# Side-chain substitutions in a minibinder against YtxJ

The target is the bacillithiol system redox-active protein YtxJ from Saprospirales.

Target sequence: MNWNNIQTRKQIEDAVNASYQKYQIIFKHSTTCPVSSMAKMRLESKWDLNHVDAHFLDLLSYRSISNYIAESLEVHHESPQLLLLKNGDVIYDSSHLDISVDEIKESINYSEQA

Starting minibinder sequence: SRAFREYRRKLRAALMSREEYAKAALKEFFEFVRINGMSEEKARRQLKQFLKELEAHLRRTWQ

Predicted complex (target, then binder):
Amino acid sequence: MNWNNIQTRKQIEDAVNASYQKYQIIFKHSTTCPVSSMAKMRLESKWDLNHVDAHFLDLLSYRSISNYIAESLEVHHESPQLLLLKNGDVIYDSSHLDISVDEIKESINYSEQA
Amino acid sequence: SRAFREYRRKLRAALMSREEYAKAALKEFFEFVRINGMSEEKARRQLKQFLKELEAHLRRTWQ
């Protein structure tokens, strides 16, 4: 699994734009939190979504970017949190135990049947 | 349809009771401890932090 490490606001804007061509996820992670580390391990161990770009945000280092995400994409912040982007919008978000590859797959399948 | 995203999150929480969620979370935590080969001392420290996070999550989700 290849993470694109987010360190700038522009990378969020680029991911939003790329979501018009290809599904994007943003995974918000706190390295000192076991719940967050468990979610990351769960994603990495079962990842088979080669048609999805994955972006990683370190919440301890980049709180201002996390605030930008919540404001610009109009989602309530949670930690850990996974956001699924399509056509410039967050079409699915999950947190804590809900973060899984299976949840992402179900959300994509639902989006494509609409 | 950003309100729809919030509705779906609440619906997922309604499909699982507070107790079922807590049990599943604890089961996963101890599997995480096992897979990572944590010492007993580290596992106890991480469990304390995990329980704080779990309790906060339960309070936000099952008000």
């Amino acid at each position: 699994m290849n993470w694109n490490n987010i360190q700038t606001r522009k990378q969020i804007e680029d991911a939003v734009n790329a979501s018009y061509q290809k599904y994007q996820i943003i995974f918000k992670h706190s390295t000192t939190c076991p719940v967050s580390s468990m979610a990351k391990m769960r994603l990495e161990s079962k990842w088979d979504l080669n048609h999805v770009d994955a972006h990683f945000l370190d919440l301890l280092s980049y709180r201002s970017i996390s605030n930008y995400i919540a404001e610009s994409l109009e989602v309530h912040h949670e930690s850990p949190q996974l956001l699924l982007l399509k056509n410039g919008d967050v079409i699915y978000d999950s947190s804590h135990l809900d973060i899984s590859v299976d949840e992402i797959k179900e959300s994509i399948n639902y989006s494509e049947q609409a | 349809s950003r309100a729809f995203r919030e509705y779906r999150r609440k619906l997922r929480a309604a499909l699982m009771s507070r107790e079922e969620y807590a049990k599943a979370a604890l089961k996963e935590f101890f599997e995480f401890v096992r897979i990572n080969g944590m010492s007993e001392e580290k596992a106890r420290r991480q469990l304390k932090q995990f329980l704080k996070e779990l309790e906060a999550h339960l309070r936000r989700t099952w008000q």

All structures and outcomes here are computed, with each effect judged by how a structure prediction model scores the interface and nothing measured in a laboratory.

## 1. E28F/E53Y

E28F/E53Y ranks lower than the starting design, which remains the running best. On binder helix 2, E28 originally lies against target M38 and forms a salt bridge with target R42, while E53 on helix 3 only grazes target C33 and V35. The variant cannot be placed reliably, so its contacts are unknown. Phenylalanine cannot form a salt bridge, a plausible cost, but either new ring could be responsible.

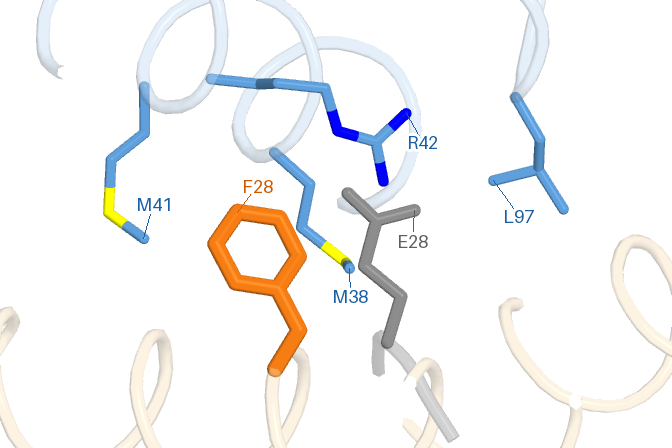
E28F, with the old side chain in gray, the new one in orange, and target M38, M41, R42 and L97 in blue. These views use one predicted model apiece and draw its polar contacts as dashes; some don't hold up in repeat predictions, and the text doesn't count them.

## 2. F29L/Q49W

The variant F29L/Q49W ranks far worse and is discarded. In the running best, binder F29 rests on target M38, and binder Q49 touches target P34 while hydrogen-bonding to the backbone of target T32. Leucine removes an aromatic face, and tryptophan replaces a flexible amide with a bulky ring system. Without a dependable model of the new complex, the two effects cannot be weighed.

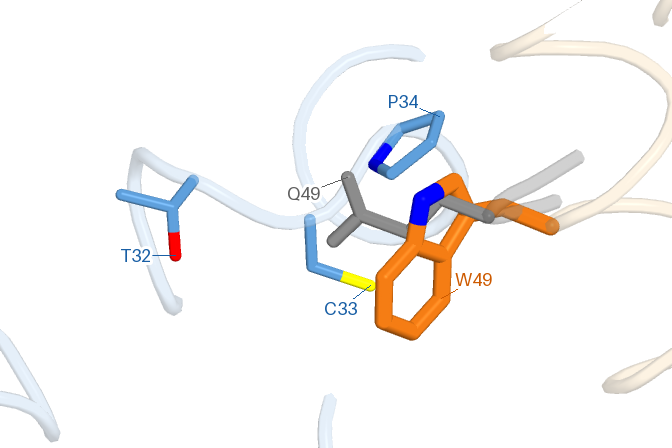
Q49W beside target T32, C33 and P34.

## 3. R12P/A24I/F50Y

Together, R12P/A24I/F50Y are expected to hurt, and none is kept. Binder R12 and A24 start with only marginal contacts, whereas F50 sits against target V35 and M38. Proline may disturb helix 1, and tyrosine may bring a hydroxyl into nonpolar surroundings. Both ideas are conjecture, since the variant's position on the target is uncertain.

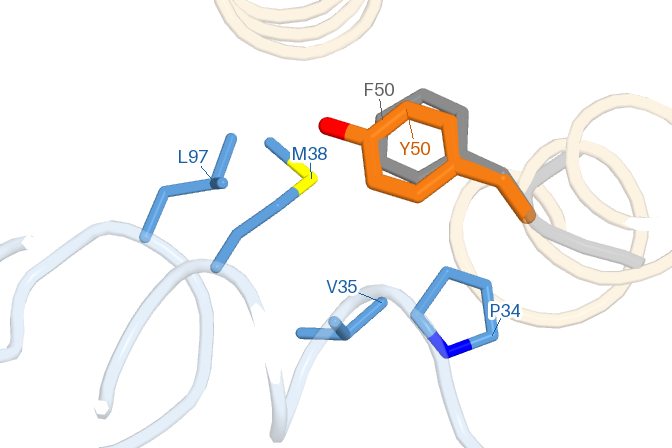
F50Y with target P34, V35, M38 and L97.

## 4. E28V/F50I

Predicted affinity decreases sharply with E28V/F50I, so the starting design stands. Both original side chains touch target M38, and binder E28 also pairs with target R42. The replacements branch at the β-carbon, and valine carries no charge. No trustworthy arrangement emerges, leaving the lost ion pair and altered packing as possible causes.

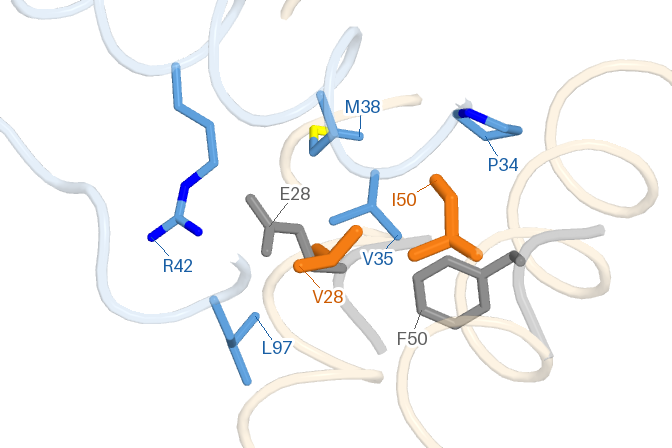
F50I and E28V near target P34, V35, M38, R42 and L97.

## 5. E28D/F29Y

E28D/F29Y is inferior by the score and is set aside. Aspartate keeps the charge that binder E28 offers target R42 but shortens its reach, and tyrosine adds a hydroxyl to the ring that meets target M38. The model does not settle on a reliable complex. The result suggests that keeping the charge and the ring is not enough to preserve this part of helix 2's fit.

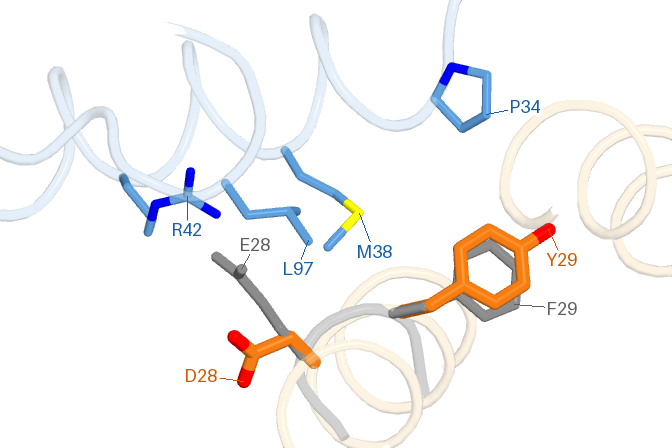
E28D and F29Y with target P34, M38, R42 and L97.

## 6. R5K/L11K

R5K/L11K ranks higher and becomes the running best. On helix 1, R5 only skims target V75, Y92 and D93, whereas K5 lies against D93, forms a salt bridge with it and hydrogen-bonds to its backbone. Binder K11 just reaches target E106, where leucine has no lasting contact.

Elsewhere, binder L54 gains packing against target L97 as binder Y21 loses it, and binder H57 gains a hydrogen bond to target D98. The contacts point to K5 as the likelier contributor, although the two substitutions arrive together.

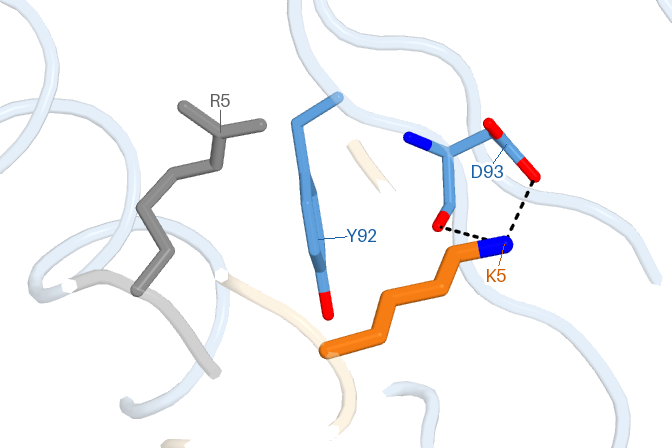
R5K beside target Y92 and D93, with the old binder superimposed on the new pose.

## 7. R12P/F32V/E53A

Against the new running best, R12P/F32V/E53A ranks worse and is dropped. Proline gives up the salt bridges from binder R12 to target D98 and E103. Binder V32 keeps the phenylalanine's partners and adds target M41, while A53 loses the glutamate's packing against target V35 and H96. Losing a positive charge and a helical backbone hydrogen bond at position 12 is a reasonable, unisolated explanation.

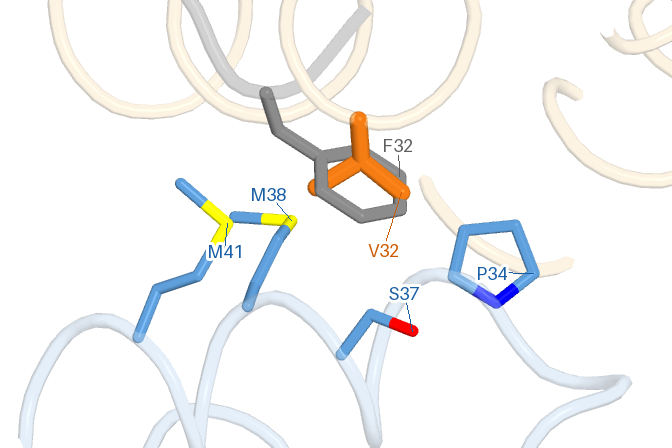
F32V with target P34, S37, M38 and M41.

## 8. K5E/R8G

With K5E/R8G, predicted affinity decreases and the running best is unchanged. Binder E5 still touches target D93, but now sets one negative charge beside another. Glycine removes the packing and salt bridges that binder R8 makes with target E103 and E106, and may also loosen the helix. Both changes are consistent with an acidic target surface that favors a positively charged helix 1.

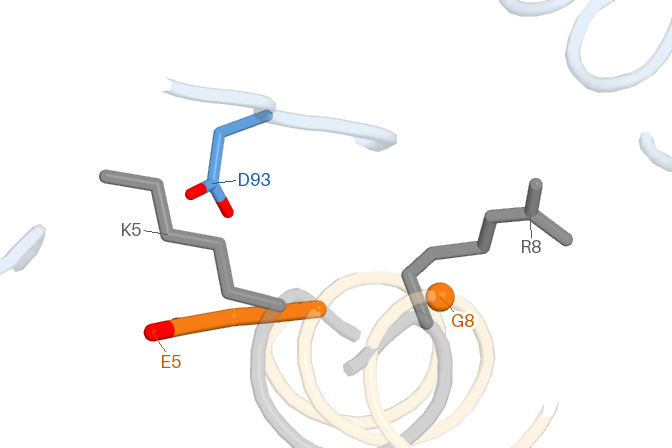
K5E and R8G with target D93, the old binder overlaid on the new pose.

## 9. R8N/H57V

R8N/H57V ranks lower and is not retained. The short, neutral asparagine only brushes target Y92, E103 and E106, forfeiting the arginine's ion pairs. On helix 3, V57 still meets target L97 but cannot make the histidine's hydrogen bond to target D98. New salt bridges, from binder K11 to target E106 and from binder R60 to target D98, apparently fail to compensate.

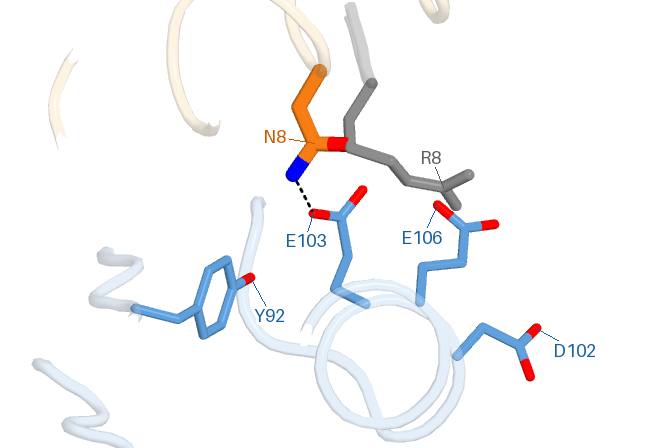
R8N near target Y92, D102, E103 and E106.

## 10. F4Y/E28Y/F29W

By the score, F4Y/E28Y/F29W is far inferior, and the running best holds. Binder F4 ordinarily nestles among target Y92, E106, S107 and Y110, while binder E28 and F29 share target M38. Every substitution adds bulk, and E28Y also removes the charge facing target R42. Crowding is possible, but the predicted complex is too uncertain to show it.

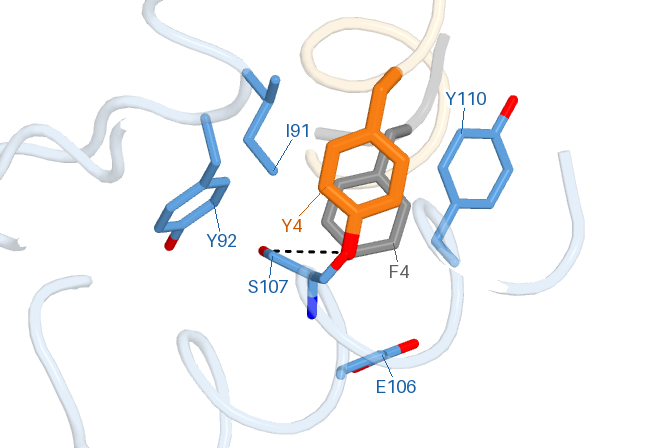
F4Y among target I91, Y92, E106, S107 and Y110.

## 11. R8H/Q46V

The pair R8H/Q46V is expected to hurt and is left behind. Binder H8 contacts target Y92, E103 and E106 and hydrogen-bonds to E106, but the arginine's salt bridges disappear. On helix 3, V46 touches target P34 as the glutamine does. Since histidine is mostly uncharged at neutral pH, the result suggests that packing and hydrogen bonding at position 8 do not replace charge.

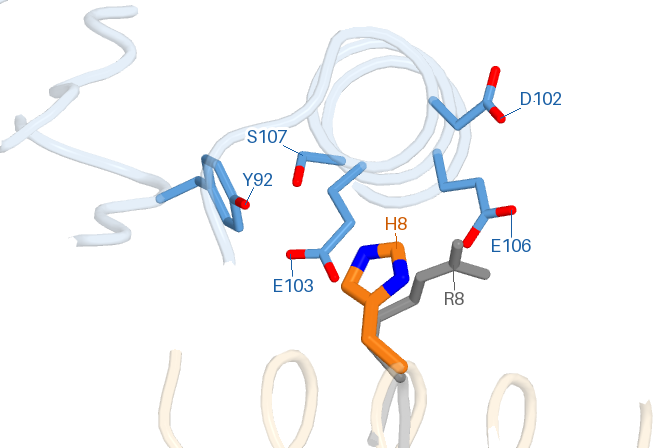
R8H with target Y92, D102, E103, E106 and S107.

## 12. K5R/F29M/Q46V

K5R/F29M/Q46V ranks below the running best, which stays in place. Binder R5 keeps a salt bridge with target D93 and adds contact with target Y92, but lacks the lysine's backbone hydrogen bond. Binder M29 and V46 retain their respective partners, target M38 and P34, yet binder F32 loses its packing against both. The cost could lie at either patch.

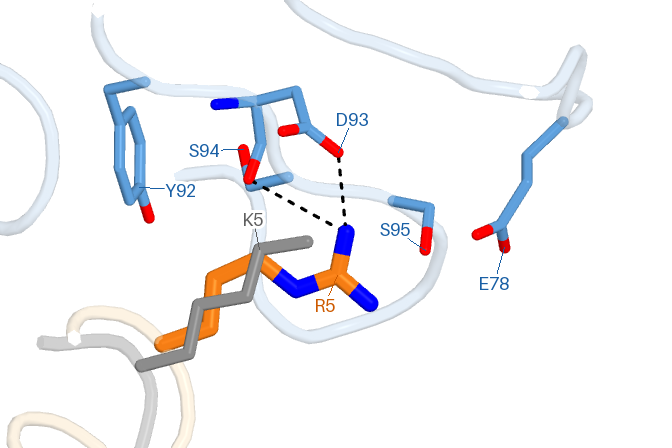
K5R near target E78, Y92, D93, S94 and S95.

## 13. F32Y/F50H

F32Y/F50H brings a large decrease in predicted affinity and is rejected. Binder Y32 keeps the contacts with target P34, S37 and M38, but H50 meets target V35 in place of M38. The binder shifts, so that its F29 leaves target M38 and its R8 no longer packs against target E103 and E106, although its Y21 gains hydrogen bonds to target L97 and D98. A polar imidazole may suit the nonpolar surface facing position 50 poorly.

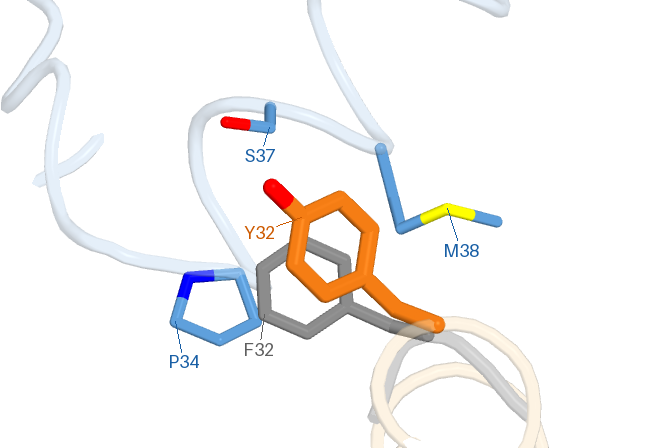
F32Y with target P34, S37 and M38, the old binder superimposed on the new pose.

## 14. Q49W/E53Q

Q49W/E53Q ranks much lower, and neither substitution is kept. Binder W49 contacts target C33 and V35 instead of P34. Binder Q53 hydrogen-bonds to target H96 but loses the glutamate's packing there and against target V35. Both variants containing Q49W have now fared very poorly, which casts suspicion on the large indole, though it has company each time.

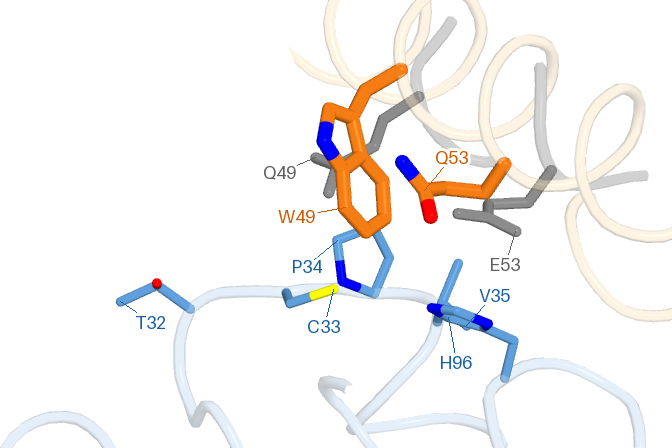
E53Q and Q49W with target T32, C33, P34, V35 and H96.

## 15. F32Y/E53A

F32Y/E53A is superior by the score and is carried forward with R5K/L11K. Binder Y32 covers target P34, S37 and M38 and now extends to M41. Binder A53 gives up packing against target V35 and H96, keeping only a light touch on V35 and L97.

Broader aromatic coverage may help, as may alanine's helix preference or the removal of a charge beside a nonpolar residue. Each substitution has already appeared in a lower-ranking variant, F32Y with F50H and E53A with R12P/F32V, so a combination's result need not apply to each member.

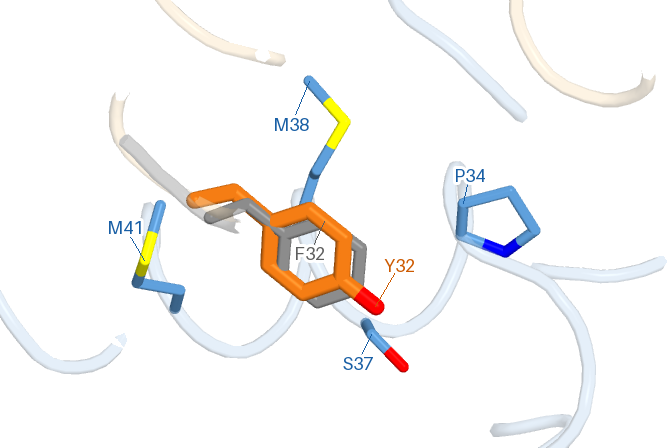
F32Y beside target P34, S37, M38 and M41.

## 16. K42E/F50V

The variant K42E/F50V ranks far worse and is not adopted. Binder position 42, on helix 3, has no persistent target contact with either charge, and V50 still touches target M38. Binder H57 loses its packing against target L97, while binder Y7, K11 and Y21 gain contacts. These changes do not explain so large a drop.

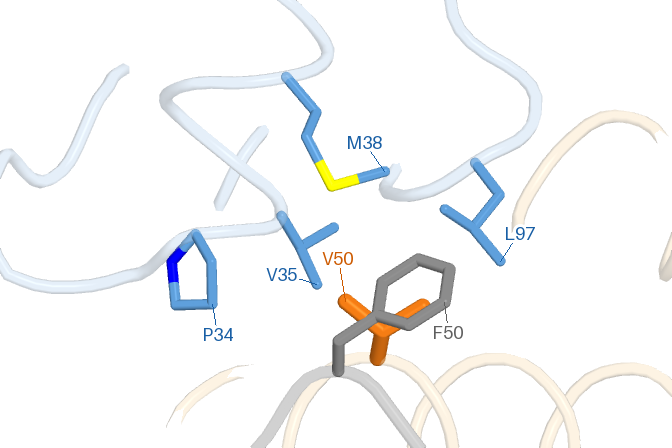
F50V with target P34, V35, M38 and L97.

## 17. A25I/F50V/H57A

Predicted affinity increases with A25I/F50V/H57A, and all three join the running best. On helix 2, A25 scarcely reaches target M38, whereas I25 rests against target L97. Binder V50 contacts target P34 as well as M38. Binder A57 largely withdraws from target L97, while binder A53 now packs against it.

The larger isoleucine may complement the smaller helix 3 side chains, rebuilding the nonpolar surface around target L97. F50V is evidently acceptable here, but the contrast with variant 16 could reflect either its new companions or the absence of K42E.

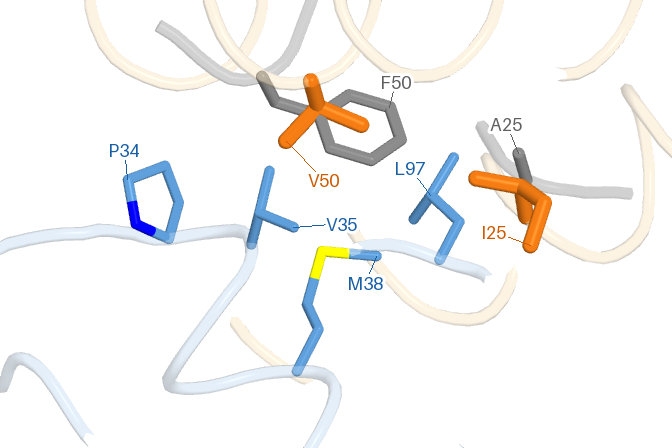
F50V and A25I near target P34, V35, M38 and L97.

## 18. F4W/Q46F

F4W/Q46F is expected to hurt greatly and is discarded. Binder W4 keeps contact with target S107 and Y110 but loses Y92 and E106. Nearby, binder K5 loses its backbone hydrogen bond to target D93, and binder R8 loses packing against target E103 and its salt bridge with E106. Binder F46 adds target M38 to its contact with P34. The losses cluster on helix 1, suggesting that tryptophan unsettles its neighbors.

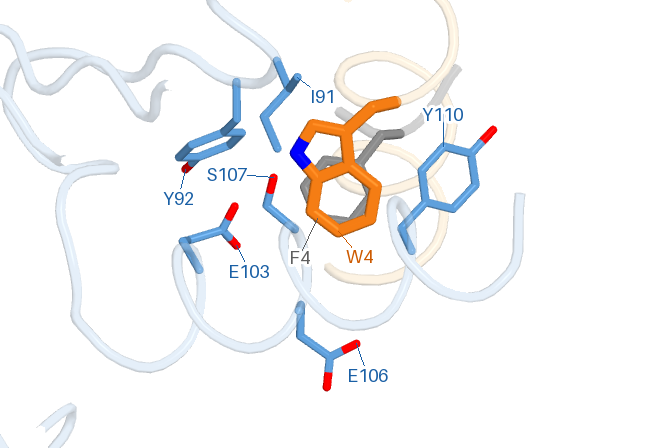
F4W among target I91, Y92, E103, E106, S107 and Y110.

## The resulting design

The overall best is variant 17, which carries R5K/L11K/A25I/F32Y/F50V/E53A/H57A. It ranks far higher than the starting design, and its interface is predicted with confidence.

Final sequence: SRAFKEYRRKKRAALMSREEYAKAILKEFFEYVRINGMSEEKARRQLKQVLKALEAALRRTWQ

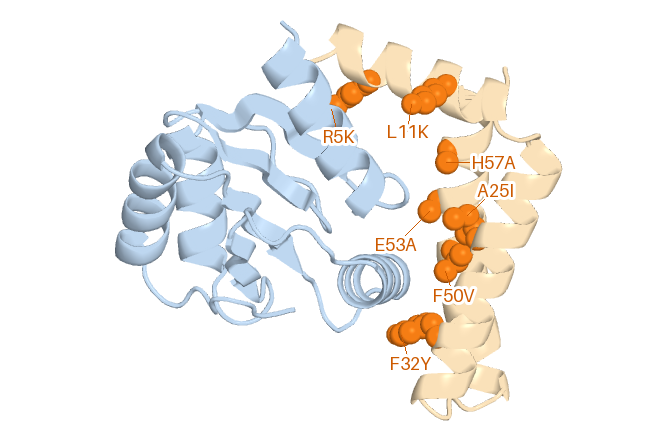
The whole final complex, with the target in pale blue, the binder in pale orange and the side chains that differ from the start as orange spheres.

## What YtxJ wants from a binder

The predictions favor long, positively charged side chains facing the target's acidic residues. Binder K5 pairs with target D93, R8 with target E103 and E106, K11 with target E106, and R12 and R60 with target D98. Alongside them, phenylalanine at binder position 4 fits against target Y92 and Y110.

Around target P34, M38 and M41, the preferred binder surface has F29 and Y32 as aromatic contacts, Q46 and Q49 against the proline, and E28 reaching target R42. Target L97 is met by the nonpolar binder residues I25, A53 and L54. Binder position 50 appears to need a nonpolar side chain matched to its neighbors, with valine favored only in the company of I25 and A57.

The predictions disfavor variants with an acid at binder position 5, a neutral residue at 8, proline at 12, replacements for E28 or F29, larger rings at 4, tryptophan at 49 or polar rings at 50. Because every variant combines substitutions, these preferences are inferences, best supported where a pattern recurs, as with the positive charge at position 8.